# Antibody variants against a halobacterial winged helix-turn-helix protein

The target was a winged helix-turn-helix domain-containing protein from Halobacteria, possibly just one domain of it: MCTGAHRSPTADQPPSIDGSPPSVKLVYKTLEYEGPLTQKQLVEQTNLARPTVSNALSELERDGLVSERFYVQDARQRLYVLETDG

The starting binder was an antibody Fv: VH: EVQLVESGGGLVKPGGSLRLSCAASGFTFSDHIMHWVRQTPEKRLEWVATINSAGDETYFPDSVKGRFTISRDNAKNSLYLQMNSLRAEDTAVYYCARFPTIDDGGRTINKNVWGQGTTVTVSS VL: DIVMTQTPLSLSVTPGQPASISCKSSQRLLRDKGIYNLNWYLQKPGQSPQLLIYYASNRASGVPDRFSGSGSGTDFTLKISRVEAEDVGVYYCMQTLMVPITFGGGTKVEIK

The site centred on a target loop running from Phe70 to Arg78, flanked by the strand residues Arg69, Leu79 and Val81. Beside it lay a helix and loop patch that included Glu34, Pro36 and Gln41.

Binder residues are marked HC (heavy chain) or LC (light chain), and unmarked residues belong to the target. Numbering is sequential along each chain and follows no antibody scheme. Each step made a swap in the template, meaning the best design up to that point. All structures and binding effects here were predicted by computation, and none was measured.

## 1. LC p.Tyr55Phe

Predicted engagement of the target persisted almost unchanged with LC p.Tyr55Phe. In CDR-L2, the tyrosine had rested against Gln73 and hydrogen-bonded to it, whereas phenylalanine, lacking the hydroxyl, only grazed it. The HC Ile102 backbone gained a hydrogen bond to Gln73, which may have compensated, while LC Arg28 lost its bond to the Glu34 backbone. The starting design remained the template.

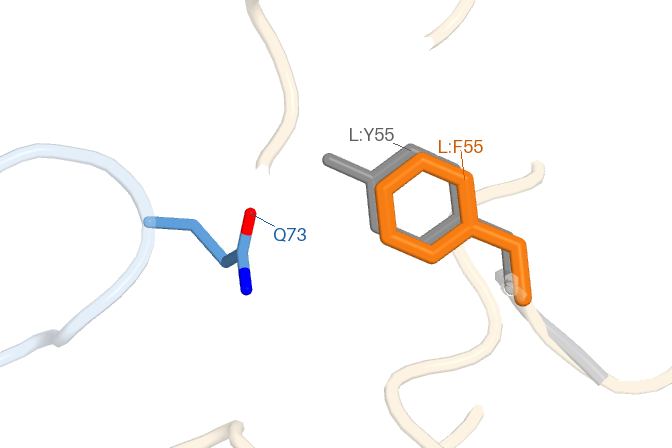
LC p.Tyr55Phe beside target Gln73, with the old side chain in gray, the new one in orange and the target in blue. Each close-up shows one of several predicted models, with close polar atoms joined by dashes; the text goes by what most predictions agree on, which may be fewer bonds.

## 2. LC p.Arg31Asn

Introduced into the template, LC p.Arg31Asn produced a gain in predicted binding. This CDR-L1 position kept its packing against Tyr71 but gave up a backbone hydrogen bond to Gln41, and LC Arg28 lost its bond to the Glu34 backbone. In exchange, the HC Pro100 backbone bonded to Gln73, LC Asp1 formed a salt bridge with Arg69, and LC Asp32 settled against Gln41. A smaller, uncharged residue may have let the Fv seat better. The swap was carried forward.

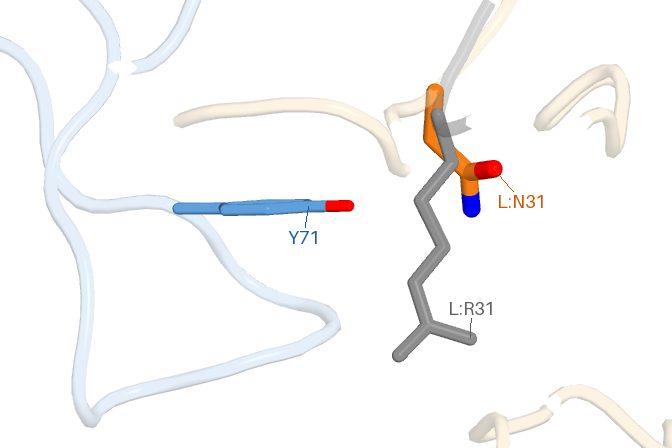
LC p.Arg31Asn next to target Tyr71.

## 3. LC p.Asp32Asn

In terms of predicted binding, LC p.Asp32Asn was a large setback from the template. The CDR-L1 aspartate had packed against Gln41 and Tyr71 and hydrogen-bonded to Tyr71 and Gln77, despite the like charge of Asp74 nearby. The variant could not be placed reliably on the target. Since asparagine is nearly the same size, the carboxylate itself probably mattered. The swap was dropped.

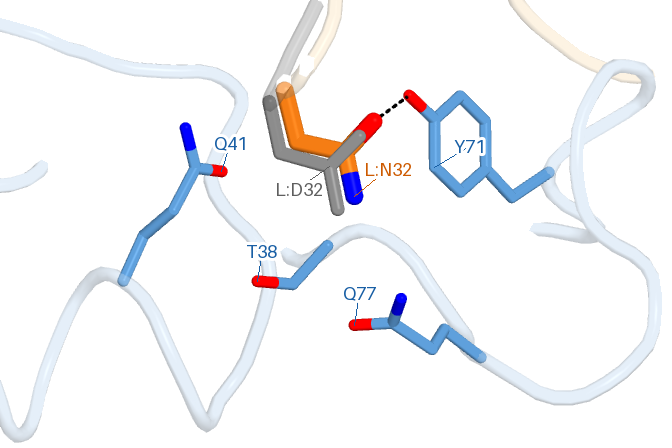
LC p.Asp32Asn among target Thr38, Gln41, Tyr71 and Gln77.

## 4. LC p.Leu97Trp

Next came LC p.Leu97Trp, which greatly worsened modelled binding. In CDR-L3, the leucine had nestled among Pro36, Tyr71 and Leu79, with a main-chain hydrogen bond to the Val72 backbone. No trustworthy arrangement of the complex emerged with tryptophan, whose double ring was plausibly too large for that hydrophobic space. The template kept its leucine.

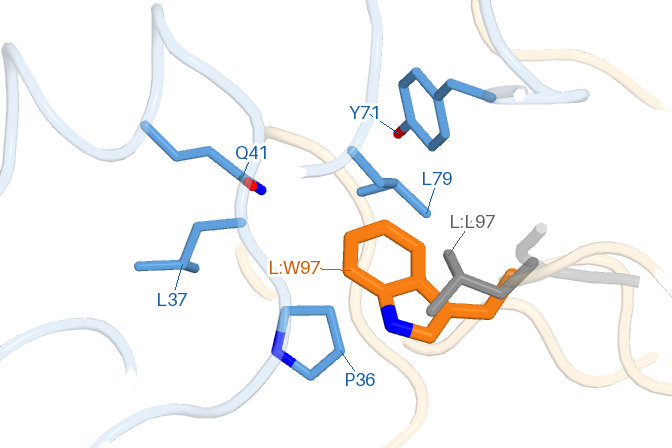
LC p.Leu97Trp with target Pro36, Leu37, Gln41, Tyr71 and Leu79.

## 5. LC p.Asn31Ser

Compared with the template, LC p.Asn31Ser came out about equivalent in computed binding. Serine leaned on Tyr71 as asparagine had, and the other contacts held. The position seemed content with either small polar residue in place of the original long, charged arginine. Asparagine stayed in the template.

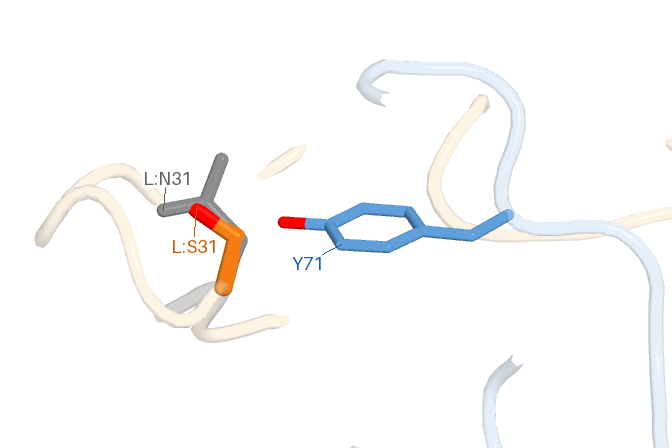
LC p.Asn31Ser beside target Tyr71.

## 6. HC p.Glu57Pro

Carrying HC p.Glu57Pro, the modelled complex appeared about as stable as the template. The CDR-H2 glutamate's salt bridge with Arg78 gave way to a nonpolar contact between proline and Ala75, and LC Tyr55 lost its hydrogen bond to Gln73. Either the salt bridge contributed little or the new packing made up for it. The swap was not adopted.

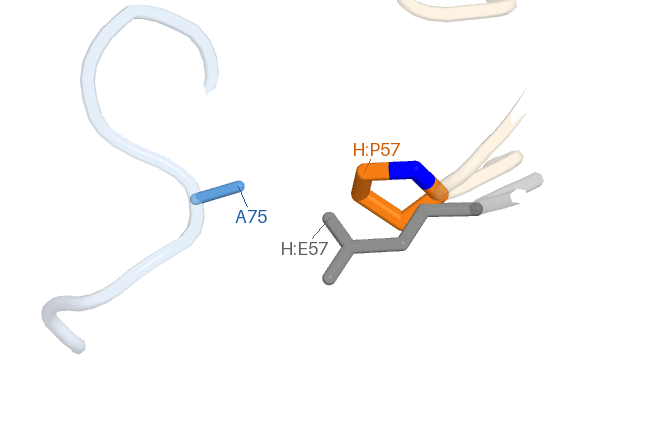
HC p.Glu57Pro near target Ala75, with the old binder laid onto the new pose.

## 7. LC p.Leu97His

Predicted engagement of the target waned sharply with LC p.Leu97His. Leucine had supplied an aliphatic surface to Pro36, Tyr71 and Leu79, but the histidine variant's position was too uncertain for contacts to be assigned. A flat, polar ring was presumably a poor match for these largely nonpolar neighbours. The template was unchanged.

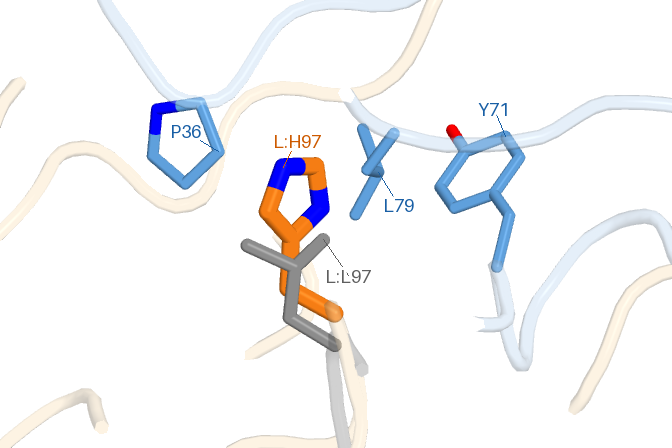
LC p.Leu97His among target Pro36, Tyr71 and Leu79.

## 8. HC p.Thr50His

Placed in the template, HC p.Thr50His produced a loss in predicted binding. The CDR-H2 threonine had only brushed Phe70, and histidine made no lasting contact. The HC Glu57 salt bridge with Arg78 and the HC Pro100 bond to Gln73 disappeared, and LC Asp32 no longer lay near Asp74. The bulkier ring may have shifted how the target sat across both chains. Threonine was retained.

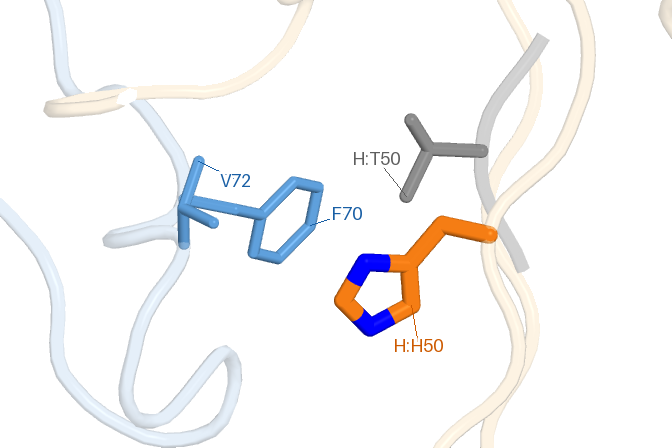
HC p.Thr50His with target Phe70 and Val72.

## 9. LC p.Leu97Tyr

For computed binding, LC p.Leu97Tyr was a major decline from the template. Tyrosine still touched Tyr71 and Leu79 and added a hydrogen bond to the Pro36 backbone, but it lost leucine's packing against Pro36 and the main-chain pairing with Val72. HC Pro100 also lost its bond to Gln73, and LC Arg28 its packing against Glu34. Together with tryptophan and histidine, this suggested that rings fitted the space badly. The swap was discarded.

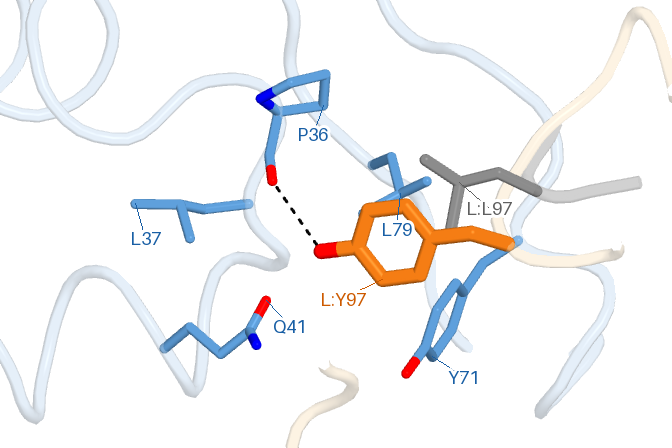
LC p.Leu97Tyr amid target Pro36, Leu37, Gln41, Tyr71 and Leu79.

## 10. LC p.Asp32Ser

This step brought LC p.Asp32Ser, which made predicted binding far worse. Serine kept the Gln41 contact and hydrogen bonding to Tyr71, yet it neither packed against Tyr71 nor bonded to Gln77. Removing the negative charge near Asp74 evidently did not offset this, and serine was probably too short to span the aspartate's partners. Aspartate stayed.

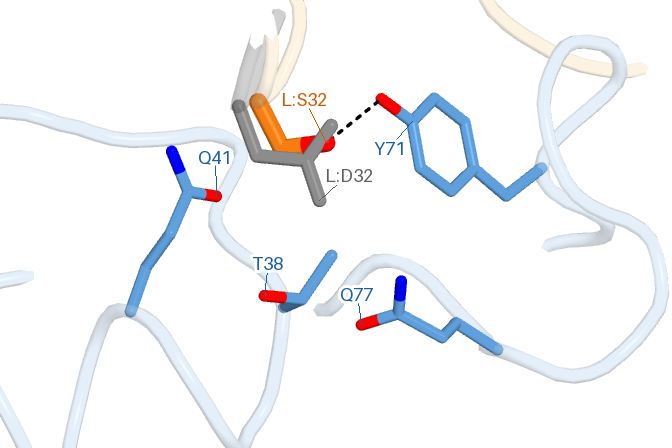
LC p.Asp32Ser with target Thr38, Gln41, Tyr71 and Gln77.

## 11. LC p.Lys33Leu

Set against the template, LC p.Lys33Leu came out worse in modelled binding. The CDR-L1 lysine had made only glancing contact with Asp74. Leucine had no consistent partner, and the LC Tyr55 hydrogen bond to Gln73 was lost. The positive charge may have helped at a distance, by attracting Asp74 or easing its repulsion of LC Asp32. The template kept lysine.

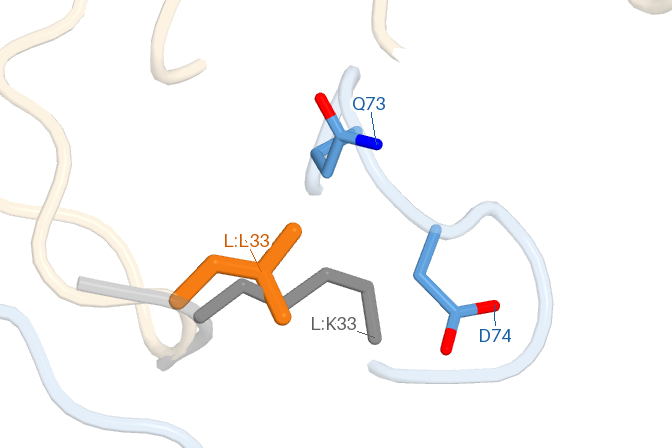
LC p.Lys33Leu near target Gln73 and Asp74.

## 12. LC p.Asp32Leu

With LC p.Asp32Leu, the predicted complex appeared far less stable than the template. Leucine, whose side chain cannot hydrogen-bond, kept only the packing against Gln41. LC Asn31 picked up a bond to Tyr71 and LC Asn37 pressed against Gln73, but HC Pro100 lost its bond to Gln73 and LC Gln27 left Pro36. As with asparagine and serine, the likely deficit was the carboxylate that had linked Tyr71 and Gln77. The swap was dropped.

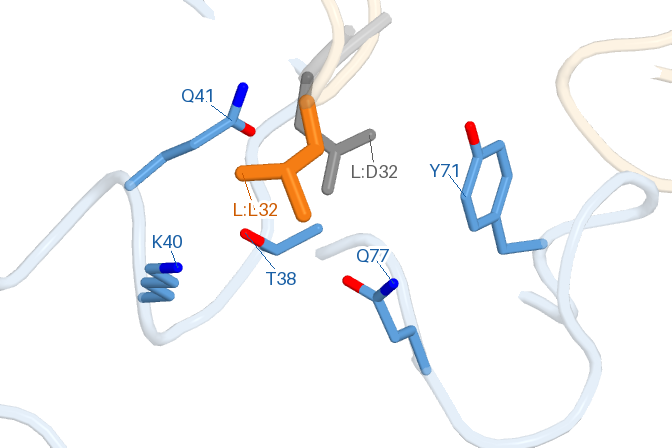
LC p.Asp32Leu among target Thr38, Lys40, Gln41, Tyr71 and Gln77.

## 13. HC p.Glu57Lys

Computed engagement of the target waned in the HC p.Glu57Lys variant. The salt bridge with Arg78 vanished, and lysine found no regular contact. Hydrogen bonds from HC Pro100 to Gln73 and from LC Asp32 to Gln77 went too, and LC Asp32 no longer sat close to Asp74. Because proline had been tolerated without the bridge, a likelier cause was positive charge near Arg78, or the lack of substitute packing. Glutamate was retained.

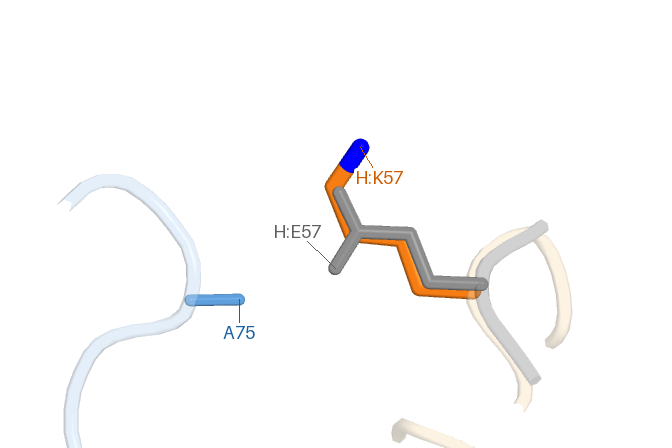
HC p.Glu57Lys near target Ala75, with the old binder superimposed on the new pose.

## 14. LC p.Asn37Ala

Introduced into the template, LC p.Asn37Ala yielded a gain in predicted binding. The CDR-L1 asparagine had hardly reached Gln73, whereas the smaller alanine packed against it. LC Asn31 also gained packing and a hydrogen bond with Gln73, although LC Met98 lost contact with Pro36. Trimming the side chain may have let the glutamine settle closer to this loop. The variant became the template.

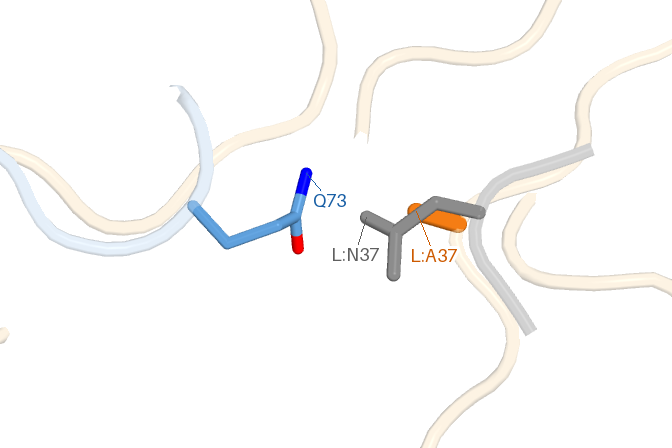
LC p.Asn37Ala beside target Gln73.

## 15. LC p.Ile101Leu

In terms of modelled binding, LC p.Ile101Leu was an improvement over the template. Both isomers rested against Val72 from CDR-L3, so the local contact did not explain the difference. The additions came in CDR-H3, where HC Thr101 met Gln73 and HC Asp103 formed a salt bridge with Arg76. Moving the side chain's branch point may have adjusted the target loop's fit between the chains. The swap was carried forward.

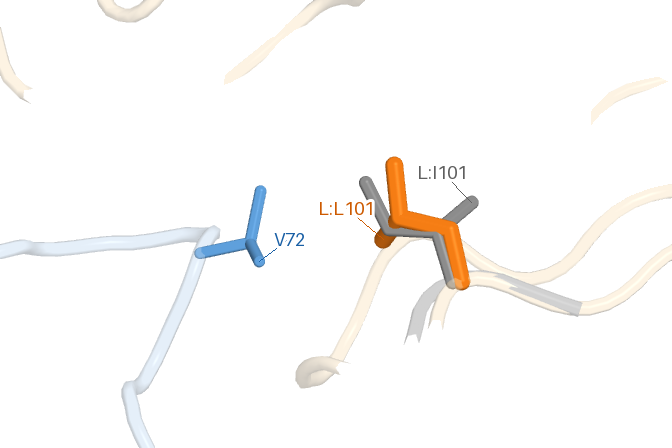
LC p.Ile101Leu next to target Val72.

## 16. LC p.Leu101Tyr

Then came LC p.Leu101Tyr, which severely weakened predicted binding. Leucine had offered Val72 a compact hydrophobic partner, and with tyrosine no dependable binding geometry was found. A space that accepted isoleucine and leucine probably could not hold a longer aromatic side chain with a polar tip. Leucine stayed in the template.

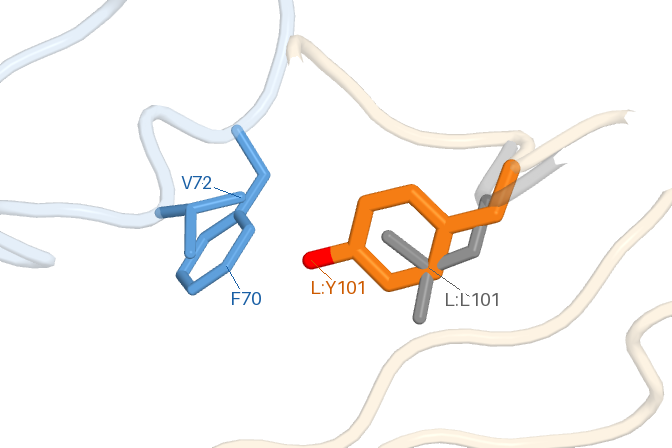
LC p.Leu101Tyr with target Phe70 and Val72.

## 17. HC p.Pro100Thr

Relative to the template, HC p.Pro100Thr came out worse in computed binding. The proline's backbone had hydrogen-bonded to Gln73, while threonine held no persistent contact. HC Thr101 lost its packing against Gln73, HC Ile102 its main-chain bond with that residue, and HC Ile33 its contact with Val72, though LC Met98 regained Pro36. Proline's rigidity may have held CDR-H3 in a shape suited to the target loop. The swap was not kept.

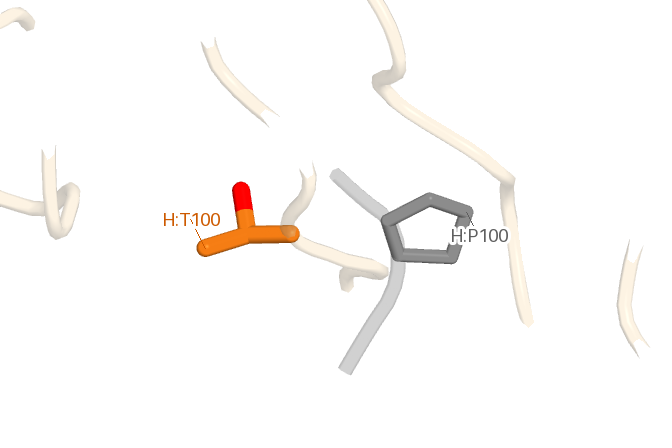
HC p.Pro100Thr, with no target residue close enough to be drawn.

## 18. HC p.Thr101Trp

Carrying HC p.Thr101Trp, the modelled complex appeared less stable than the template. Threonine had lain against Gln73, but tryptophan never settled on the target. HC Pro100 and HC Ile102 lost their backbone bonds to Gln73, and HC Ile33 parted from Val72. A new salt bridge between HC Asp104 and Arg76 did not compensate. The large ring may have displaced CDR-H3, and the template kept threonine.

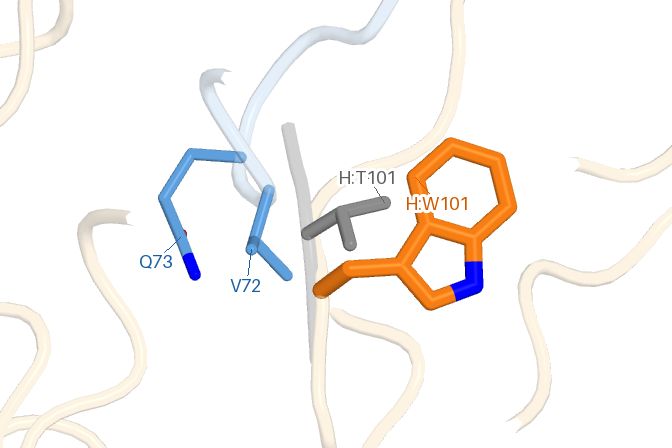
HC p.Thr101Trp near target Val72 and Gln73.

## The best design and what the target wanted

The best design was the template from step 15: VH: EVQLVESGGGLVKPGGSLRLSCAASGFTFSDHIMHWVRQTPEKRLEWVATINSAGDETYFPDSVKGRFTISRDNAKNSLYLQMNSLRAEDTAVYYCARFPTIDDGGRTINKNVWGQGTTVTVSS VL: DIVMTQTPLSLSVTPGQPASISCKSSQRLLNDKGIYALNWYLQKPGQSPQLLIYYASNRASGVPDRFSGSGSGTDFTLKISRVEAEDVGVYYCMQTLMVPLTFGGGTKVEIK

It combined LC p.Arg31Asn, LC p.Asn37Ala and LC p.Ile101Leu. Its predicted binding was far better than that of the starting design, and its interface was modelled with moderate confidence.

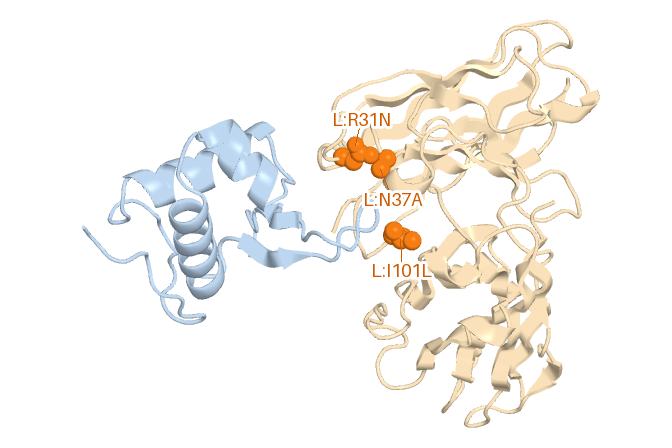
The whole final complex, with the target in pale blue, the binder in pale orange and the side chains that differ from the start as orange spheres.

The predictions favored a close fit around the target loop, especially Tyr71, Val72 and Gln73. The most sensitive positions were LC Asp32, where no tested substitute matched the carboxylate beside Tyr71 and Gln77, and LC Leu97 and LC Leu101, where aliphatic side chains met hydrophobic target surfaces. Around Gln73, they favored alanine at LC 37 and a CDR-H3 that kept HC Pro100 and the compact HC Thr101, preserving its backbone hydrogen bonds. LC 31 did best with a small polar residue.

Elsewhere, the predictions tolerated phenylalanine at LC 55 and proline at HC 57, but disfavored lysine at HC 57 and leucine in place of LC Lys33. Their most consistent warning was against added aromatic bulk: every ring tried at LC 97, LC 101, HC 50 or HC 101 reduced predicted binding.